User: The target, an ACT domain-containing protein from fabids, or possibly one domain of it, is: MNLVKMVLLQVTVKTLKKGFLINVLLEKNSPGMLVSVLEAFEELGLDVLDARVSCEDSFQLEAVGRESHKNDSVDAQVVKQAVLQAIKKED

The starting minibinder is: MEEEEKKKKRRIYKEIEFPNGKVMRVIIEEGDDITLTAELYRKGEEGEKEFSIKFNLEKEPGEIKFKLNSDELKALIDALKEVNELIEILKELQ

Predicted complex (target, then binder):
């Protein structure tokens, strides 16, 4: 049995009519977290239509992203995995 | 008794011009904290900015809001990476 150090991480991605609604809540923050998440958006080819970011004791992001080109098969699971990888990379 | 009068500031300016006729100006200021300001405007119309946002990457302010297309997002990411490198250099000097 290990003593659980609870770090809350919630990543949700919902498909919208014109893009994805992305929510991230992580009960810690690091200086590179915003950059890492934005890199994931850029690598997926997403325009950021709206974003709110709070980065003090915790990292909180709500963003609406839309594919710059509709040629790719990008769905909510692909987006979610990309964001999770970006967070893990900064961890 | 403390005083901090040597507020030496370093300011770096970068301008990125996009094919659609817009310019992103990035201003990196080294004061008490390191901050980055990103301004987007149409070339020749810098007084009528489409947006201006400011990041404090050491304390990361409360809520910031922005809207960027893919090219503008890449430009902002590159600028933020440059600021992160500056922060790392400043930490090494301590």

Where do they meet?

Model: The binder's fifth strand pairs with the target strand running through Val48, Ala51 and Val53. Its second helix lies against the target helix bearing Val35, Leu38, Glu39 and Glu42. All structures and binding effects here are computed predictions, not measurements. Each design adds substitutions to the binder that is the running best.

User: What happens with Lys59Pro, Glu60Ser, Glu63Pro and Ile64Arg?

Model: The modelled interface deteriorates, and no reliable pose emerges. Binder Glu63 had a salt bridge to target Arg52, and binder Ile64 paired with target Val53. Proline lacks a backbone NH and may disturb the strand, but no single substitution can be blamed.

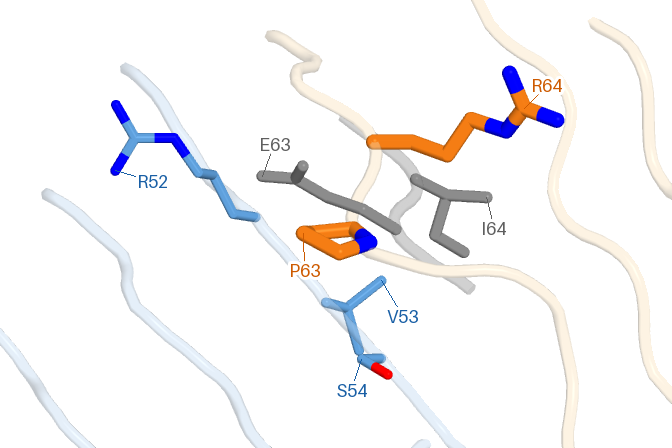
Ile64Arg and Glu63Pro near target Arg52, Val53 and Ser54, with old side chains gray, new ones orange and target residues blue. Here and below, any dashes link polar atoms that lie close in one sampled model; a bond that most other predictions lack is treated as absent in the text.

User: And Phe66Lys with Leu73Phe?

Model: The pair is predicted to impair binding severely. Both original residues touch target Leu38 and Val48, and the variant cannot be placed with confidence. Adding charge and bulk to this hydrophobic patch could each be costly.

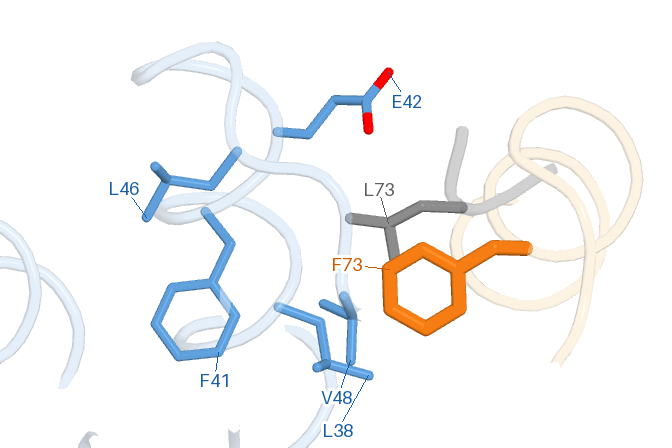
Leu73Phe beside target Leu38, Phe41, Glu42 and Val48.

User: What does Ser70Gln do?

Model: It improves the modelled interface and becomes the running best. Glutamine keeps serine's backbone hydrogen bond to target Asp47, rests against Gly45 and Leu46, and hydrogen-bonds to the Leu46 backbone. That longer polar reach seems to outweigh binder Leu73 losing contact with target Val48.

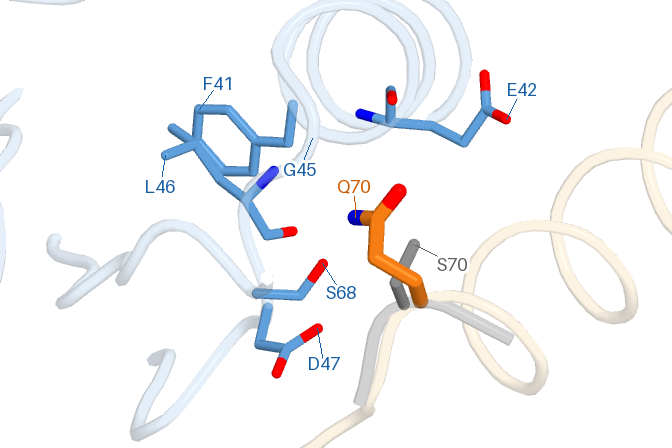
Ser70Gln near target Gly45, Leu46 and Asp47.

User: How about Glu63Thr with Leu73Ser?

Model: The modelled interface deteriorates sharply, leaving no trustworthy pose. In the running best, Glu63 only grazes the target, whereas Leu73 sits against target Leu38, Phe41 and Glu42. Losing that hydrophobic side chain is the likelier cause, though it is not isolated.

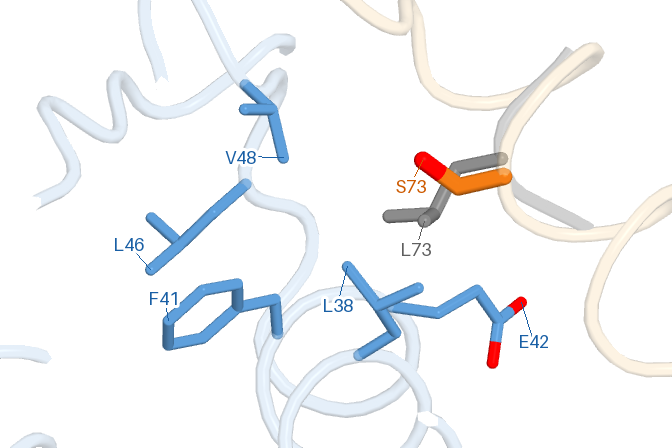
Leu73Ser facing target Leu38, Phe41 and Glu42.

User: And Leu73Phe alone?

Model: By itself it is predicted to impair binding greatly, with no dependable pose. Phenylalanine is hydrophobic too, so the space by target Leu38, Phe41 and Glu42 probably demands leucine's size and shape.

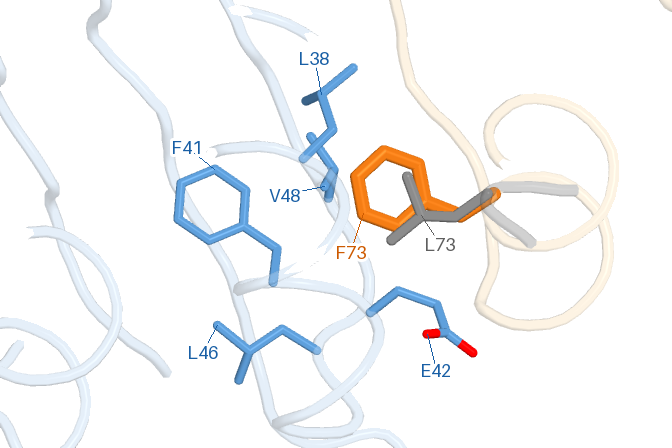
Leu73Phe among target Leu38, Phe41 and Glu42.

User: What about Phe55Asp, Glu60Val, Asn69Lys and Lys81Tyr?

Model: Predicted binding is heavily impaired, and the binder finds no convincing placement. Binder Phe55 had covered target Leu34, and binder Lys81 formed a salt bridge with target Glu39. Aspartate suits a hydrophobic neighbour poorly and tyrosine lacks the charge, but their effects cannot be separated from the others.

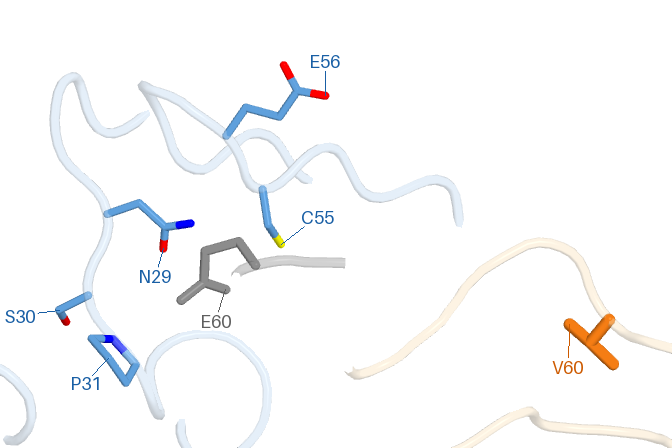
Glu60Val, laid onto the earlier design's pose, near target Asn29, Cys55 and Glu56.

User: What comes of Gly62Leu?

Model: The modelled interface is about unchanged, so glycine stays. Either residue makes the backbone hydrogen bond to target Cys55, which needs no side chain. Binder Glu60 and Pro61 lose their packing on Cys55, while Pro61 picks up target Glu56.

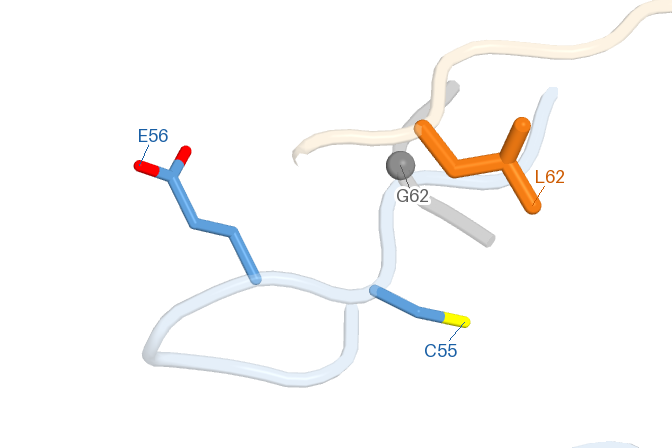
Gly62Leu beside target Cys55 and Glu56.

User: And Phe55Leu?

Model: Predicted binding holds level, and the running best stands. The smaller leucine only brushes target Leu34, but binder Leu80 now packs there, perhaps compensating.

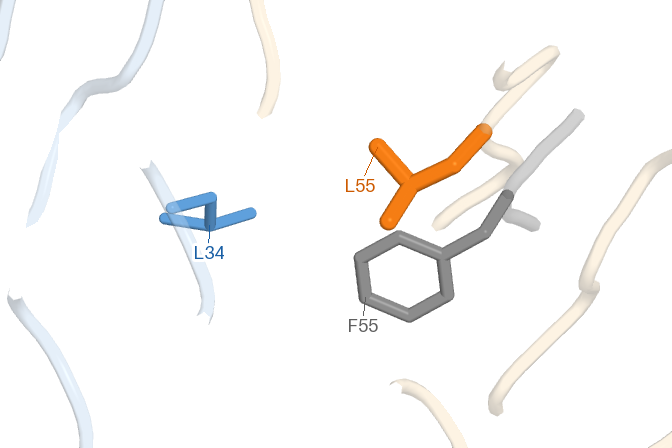
Phe55Leu next to target Leu34.

User: How do Ile64Val, Leu68His, Leu73Tyr and Leu80Ile fare?

Model: The modelled interface deteriorates badly, without a credible pose. Binder positions 64 and 68 had paired with the target strand, and Leu80 touched target Val35. Tyrosine at 73 resembles the phenylalanine that was costly alone, making it a suspect.

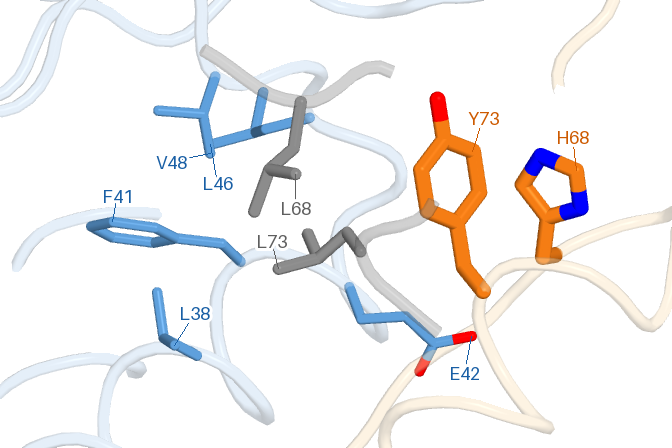
Leu73Tyr and Leu68His, laid onto the earlier design's pose, near target Leu38, Phe41 and Val48.

User: What is the effect of Lys67Leu?

Model: It is predicted to impair binding. Leucine packs against target Leu49 just as lysine does, while binder Pro61 loses contact with target Cys55. These contacts do not clearly explain the decline.

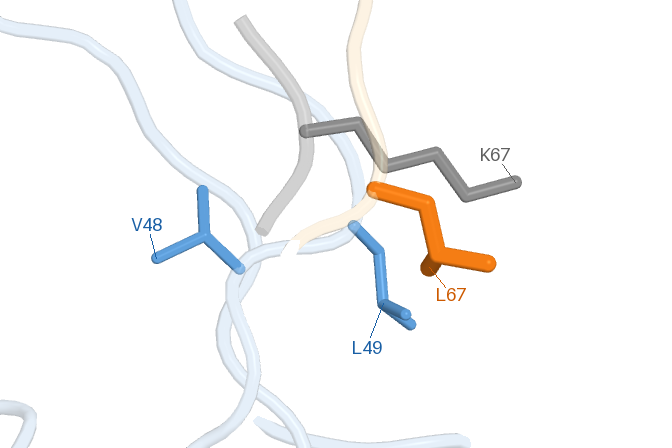
Lys67Leu beside target Val48 and Leu49.

User: And Ile64Ala with Leu68Val?

Model: The modelled interface improves, and both are carried forward. The backbone hydrogen bonds to target Val53 and Val48 persist, and binder Val68 adds packing against Val48. Smaller side chains may let the strands fit more snugly, though the credit belongs to the pair.

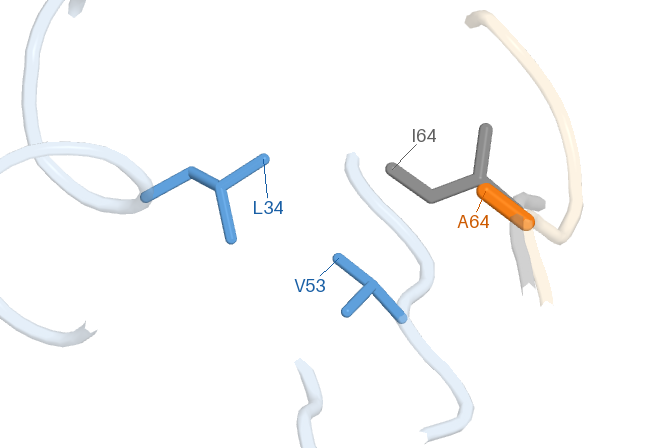
Ile64Ala near target Leu34 and Val53.

User: What about Glu60Gly with Ile87Gln?

Model: They are predicted to improve binding and join the running best. Position 60 only skims target Cys55 before and after, and 87 has no lasting target contact. Binder Gly62 regains its backbone bond to Cys55, while binder Glu63 and Phe66 lose packing on target Arg52 and Val53, respectively. Glycine's flexibility might help the strand settle, but the cause is unclear.

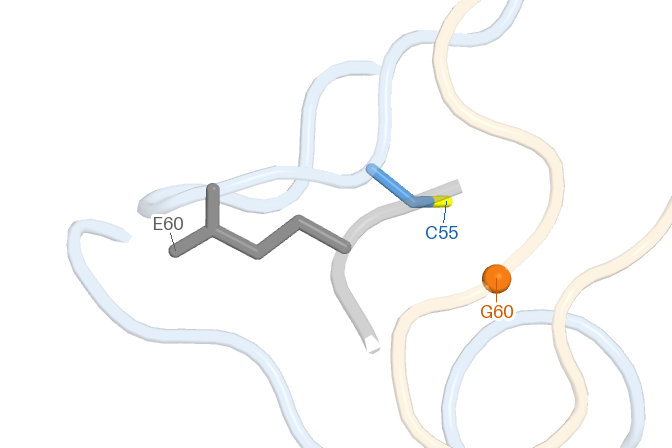
Glu60Gly near target Cys55, with the old binder laid onto the new pose.

User: What happens with Leu57Arg, Glu58Phe, Lys67Val and Leu76Lys?

Model: The modelled interface deteriorates steeply, and the pose becomes uncertain. Binder Lys67 had leaned on target Leu49, while the other three touched the target only lightly. Lysine at 76 could put charge near target Leu38, but the blame cannot be assigned.

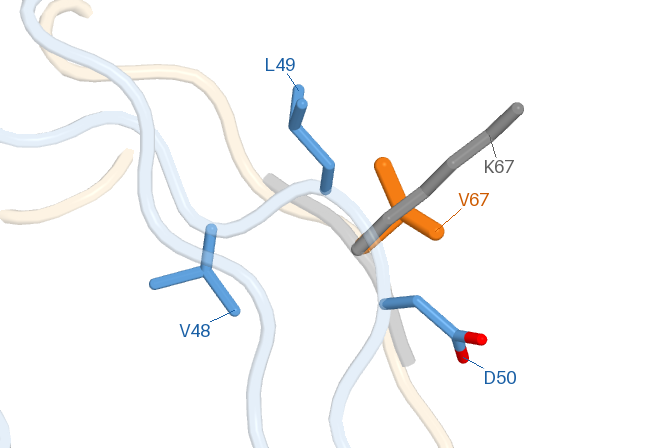
Lys67Val near target Val48, Leu49 and Asp50.

User: And Glu58Leu with Lys65Ser?

Model: Together they impair predicted binding. Leucine at 58 gives up glutamate's faint contact with target Ser30 and Pro31. Serine at 65 removes both packing and a like-charge encounter with target Arg52. This design alone cannot say which matters.

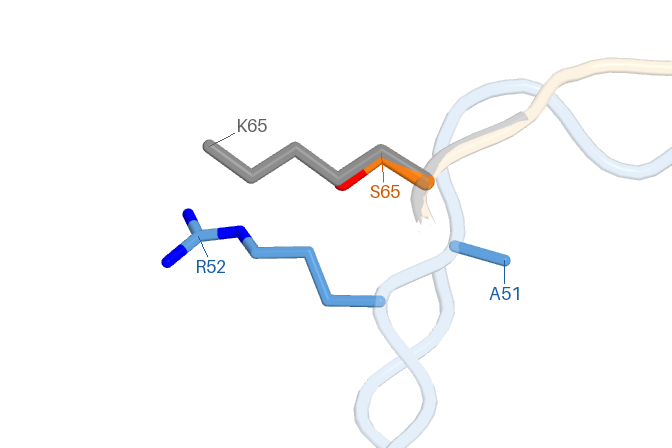
Lys65Ser beside target Ala51 and Arg52.

User: What does Lys65Ser do alone?

Model: It improves the modelled interface and is kept. Serine hardly reaches target Ala51 and Arg52, and binder Phe55 slips off target Leu34, so the gain probably comes from relieving repulsion with Arg52. This also points to Glu58Leu as the liability in the previous pair.

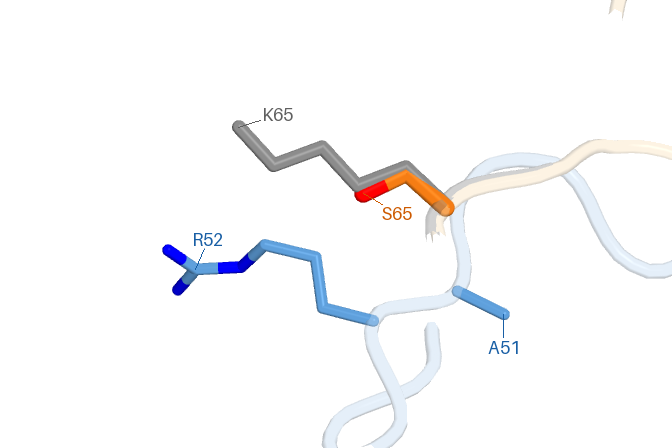
Lys65Ser facing target Ala51 and Arg52.

User: How does Pro61Asp fare?

Model: It is predicted to impair binding markedly. Proline packed against target Leu34 and Cys55, whereas aspartate lies against target Glu56. Bringing two negative charges together may be the problem, despite a new backbone hydrogen bond from binder Gly60 to target Asn29.

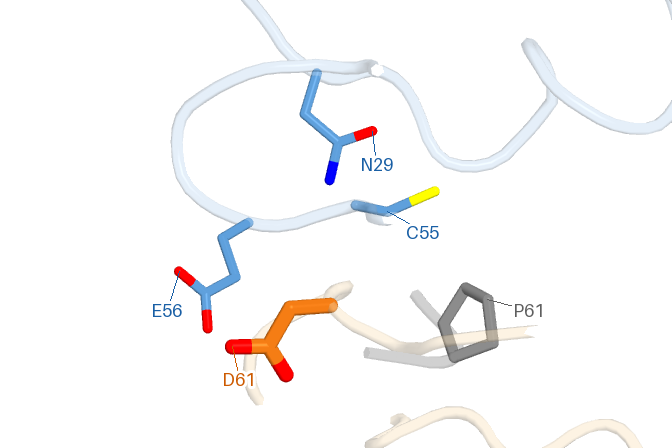
Pro61Asp near target Asn29, Cys55 and Glu56, with the old binder laid onto the new pose.

User: And Gln70Glu?

Model: The modelled interface deteriorates. Glutamate keeps the backbone bond to target Asp47 but leaves Gly45 and Leu46 for the target's Ser68 and His69, and binder Lys74 gains contact with target Glu42. Without glutamine's amide NH2, it presumably cannot donate a hydrogen bond to the Leu46 backbone.

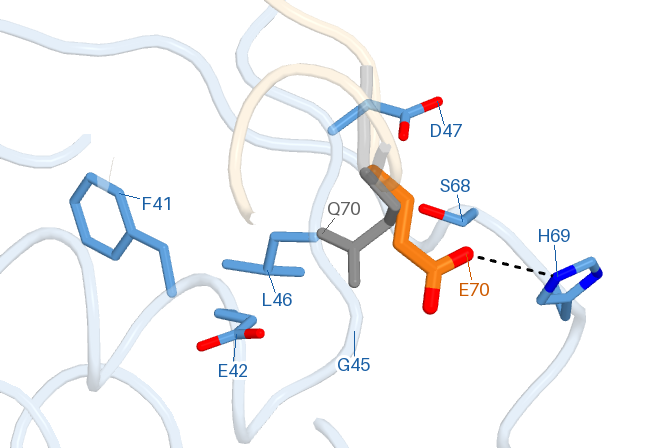
Gln70Glu near target Leu46, Asp47, Ser68 and His69.

User: What about Gln70Arg?

Model: This substitution impairs predicted binding. Arginine keeps the contacts with target Gly45 and Asp47 and gains a salt bridge with Glu42 and a hydrogen bond to its backbone, but drops the bond to Leu46. Serine and glutamate lack that bond too, suggesting it is what sets glutamine apart.

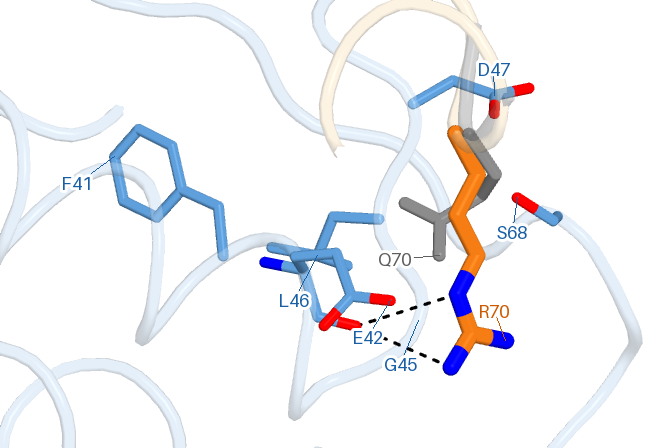
Gln70Arg near target Glu42, Gly45, Leu46 and Asp47.

User: What comes of Pro61Ser, Gly62Leu, Val83Gly and Asn84Leu?

Model: The modelled interface improves, and all four are kept. Binder Leu62 now packs on target Val53, Leu84 reaches target Pro31, and position 83 still has no stable target contact. Ser61 lies against target Glu56 as aspartate did, but without the charge. Binder Phe55 returns to target Leu34, and binder Gly60 and Glu63 hydrogen-bond to target Asn29 and Ser54, respectively. Gly62Leu was neutral earlier, and no single substitution can claim the gain.

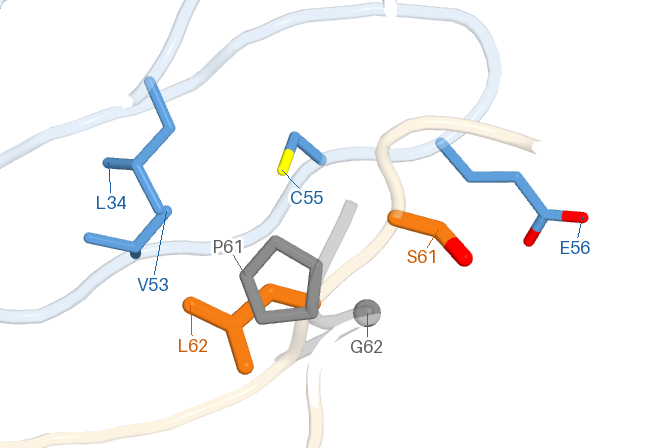
Gly62Leu and Pro61Ser near target Leu34, Val53, Cys55 and Glu56.

User: Which design is best overall?

Model: That last one, which has a confidently modelled interface and is predicted to bind far better than the start. Its sequence is: MEEEEKKKKRRIYKEIEFPNGKVMRVIIEEGDDITLTAELYRKGEEGEKEFSIKFNLEKGSLEASFKVNQDELKALIDALKEGLELQEILKELQ

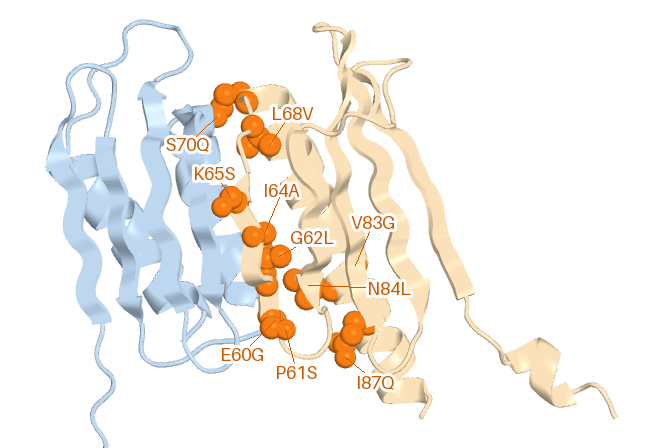
The final complex, with the target pale blue, the binder pale orange and side chains that differ from the start as orange spheres.

User: So what does this target want from a binder?

Model: The predictions favor a strand whose backbone pairs with target Cys55, Val53, Ala51 and Val48, through binder positions 62, 64, 66 and 68. Alanine at 64 and valine at 68 work together, and Phe66 covers target Leu38, Ala51 and Val53.

On the binder's helix, they favor leucine at 73, against target Leu38, Phe41 and Glu42, and glutamine at 70, reaching the target's Leu46 backbone. Binder Ile77, Leu80 and Leu84 extend the hydrophobic face, and Lys81 pairs with target Glu39, though none of these four is tested alone.

At the binder's edges, the predictions favor lysine over leucine at 67, glutamate over leucine at 58, and a small neutral residue at 65. They argue against aromatic rings at 73, charged replacements for Gln70, and like charges placed beside target Arg52 or Glu56.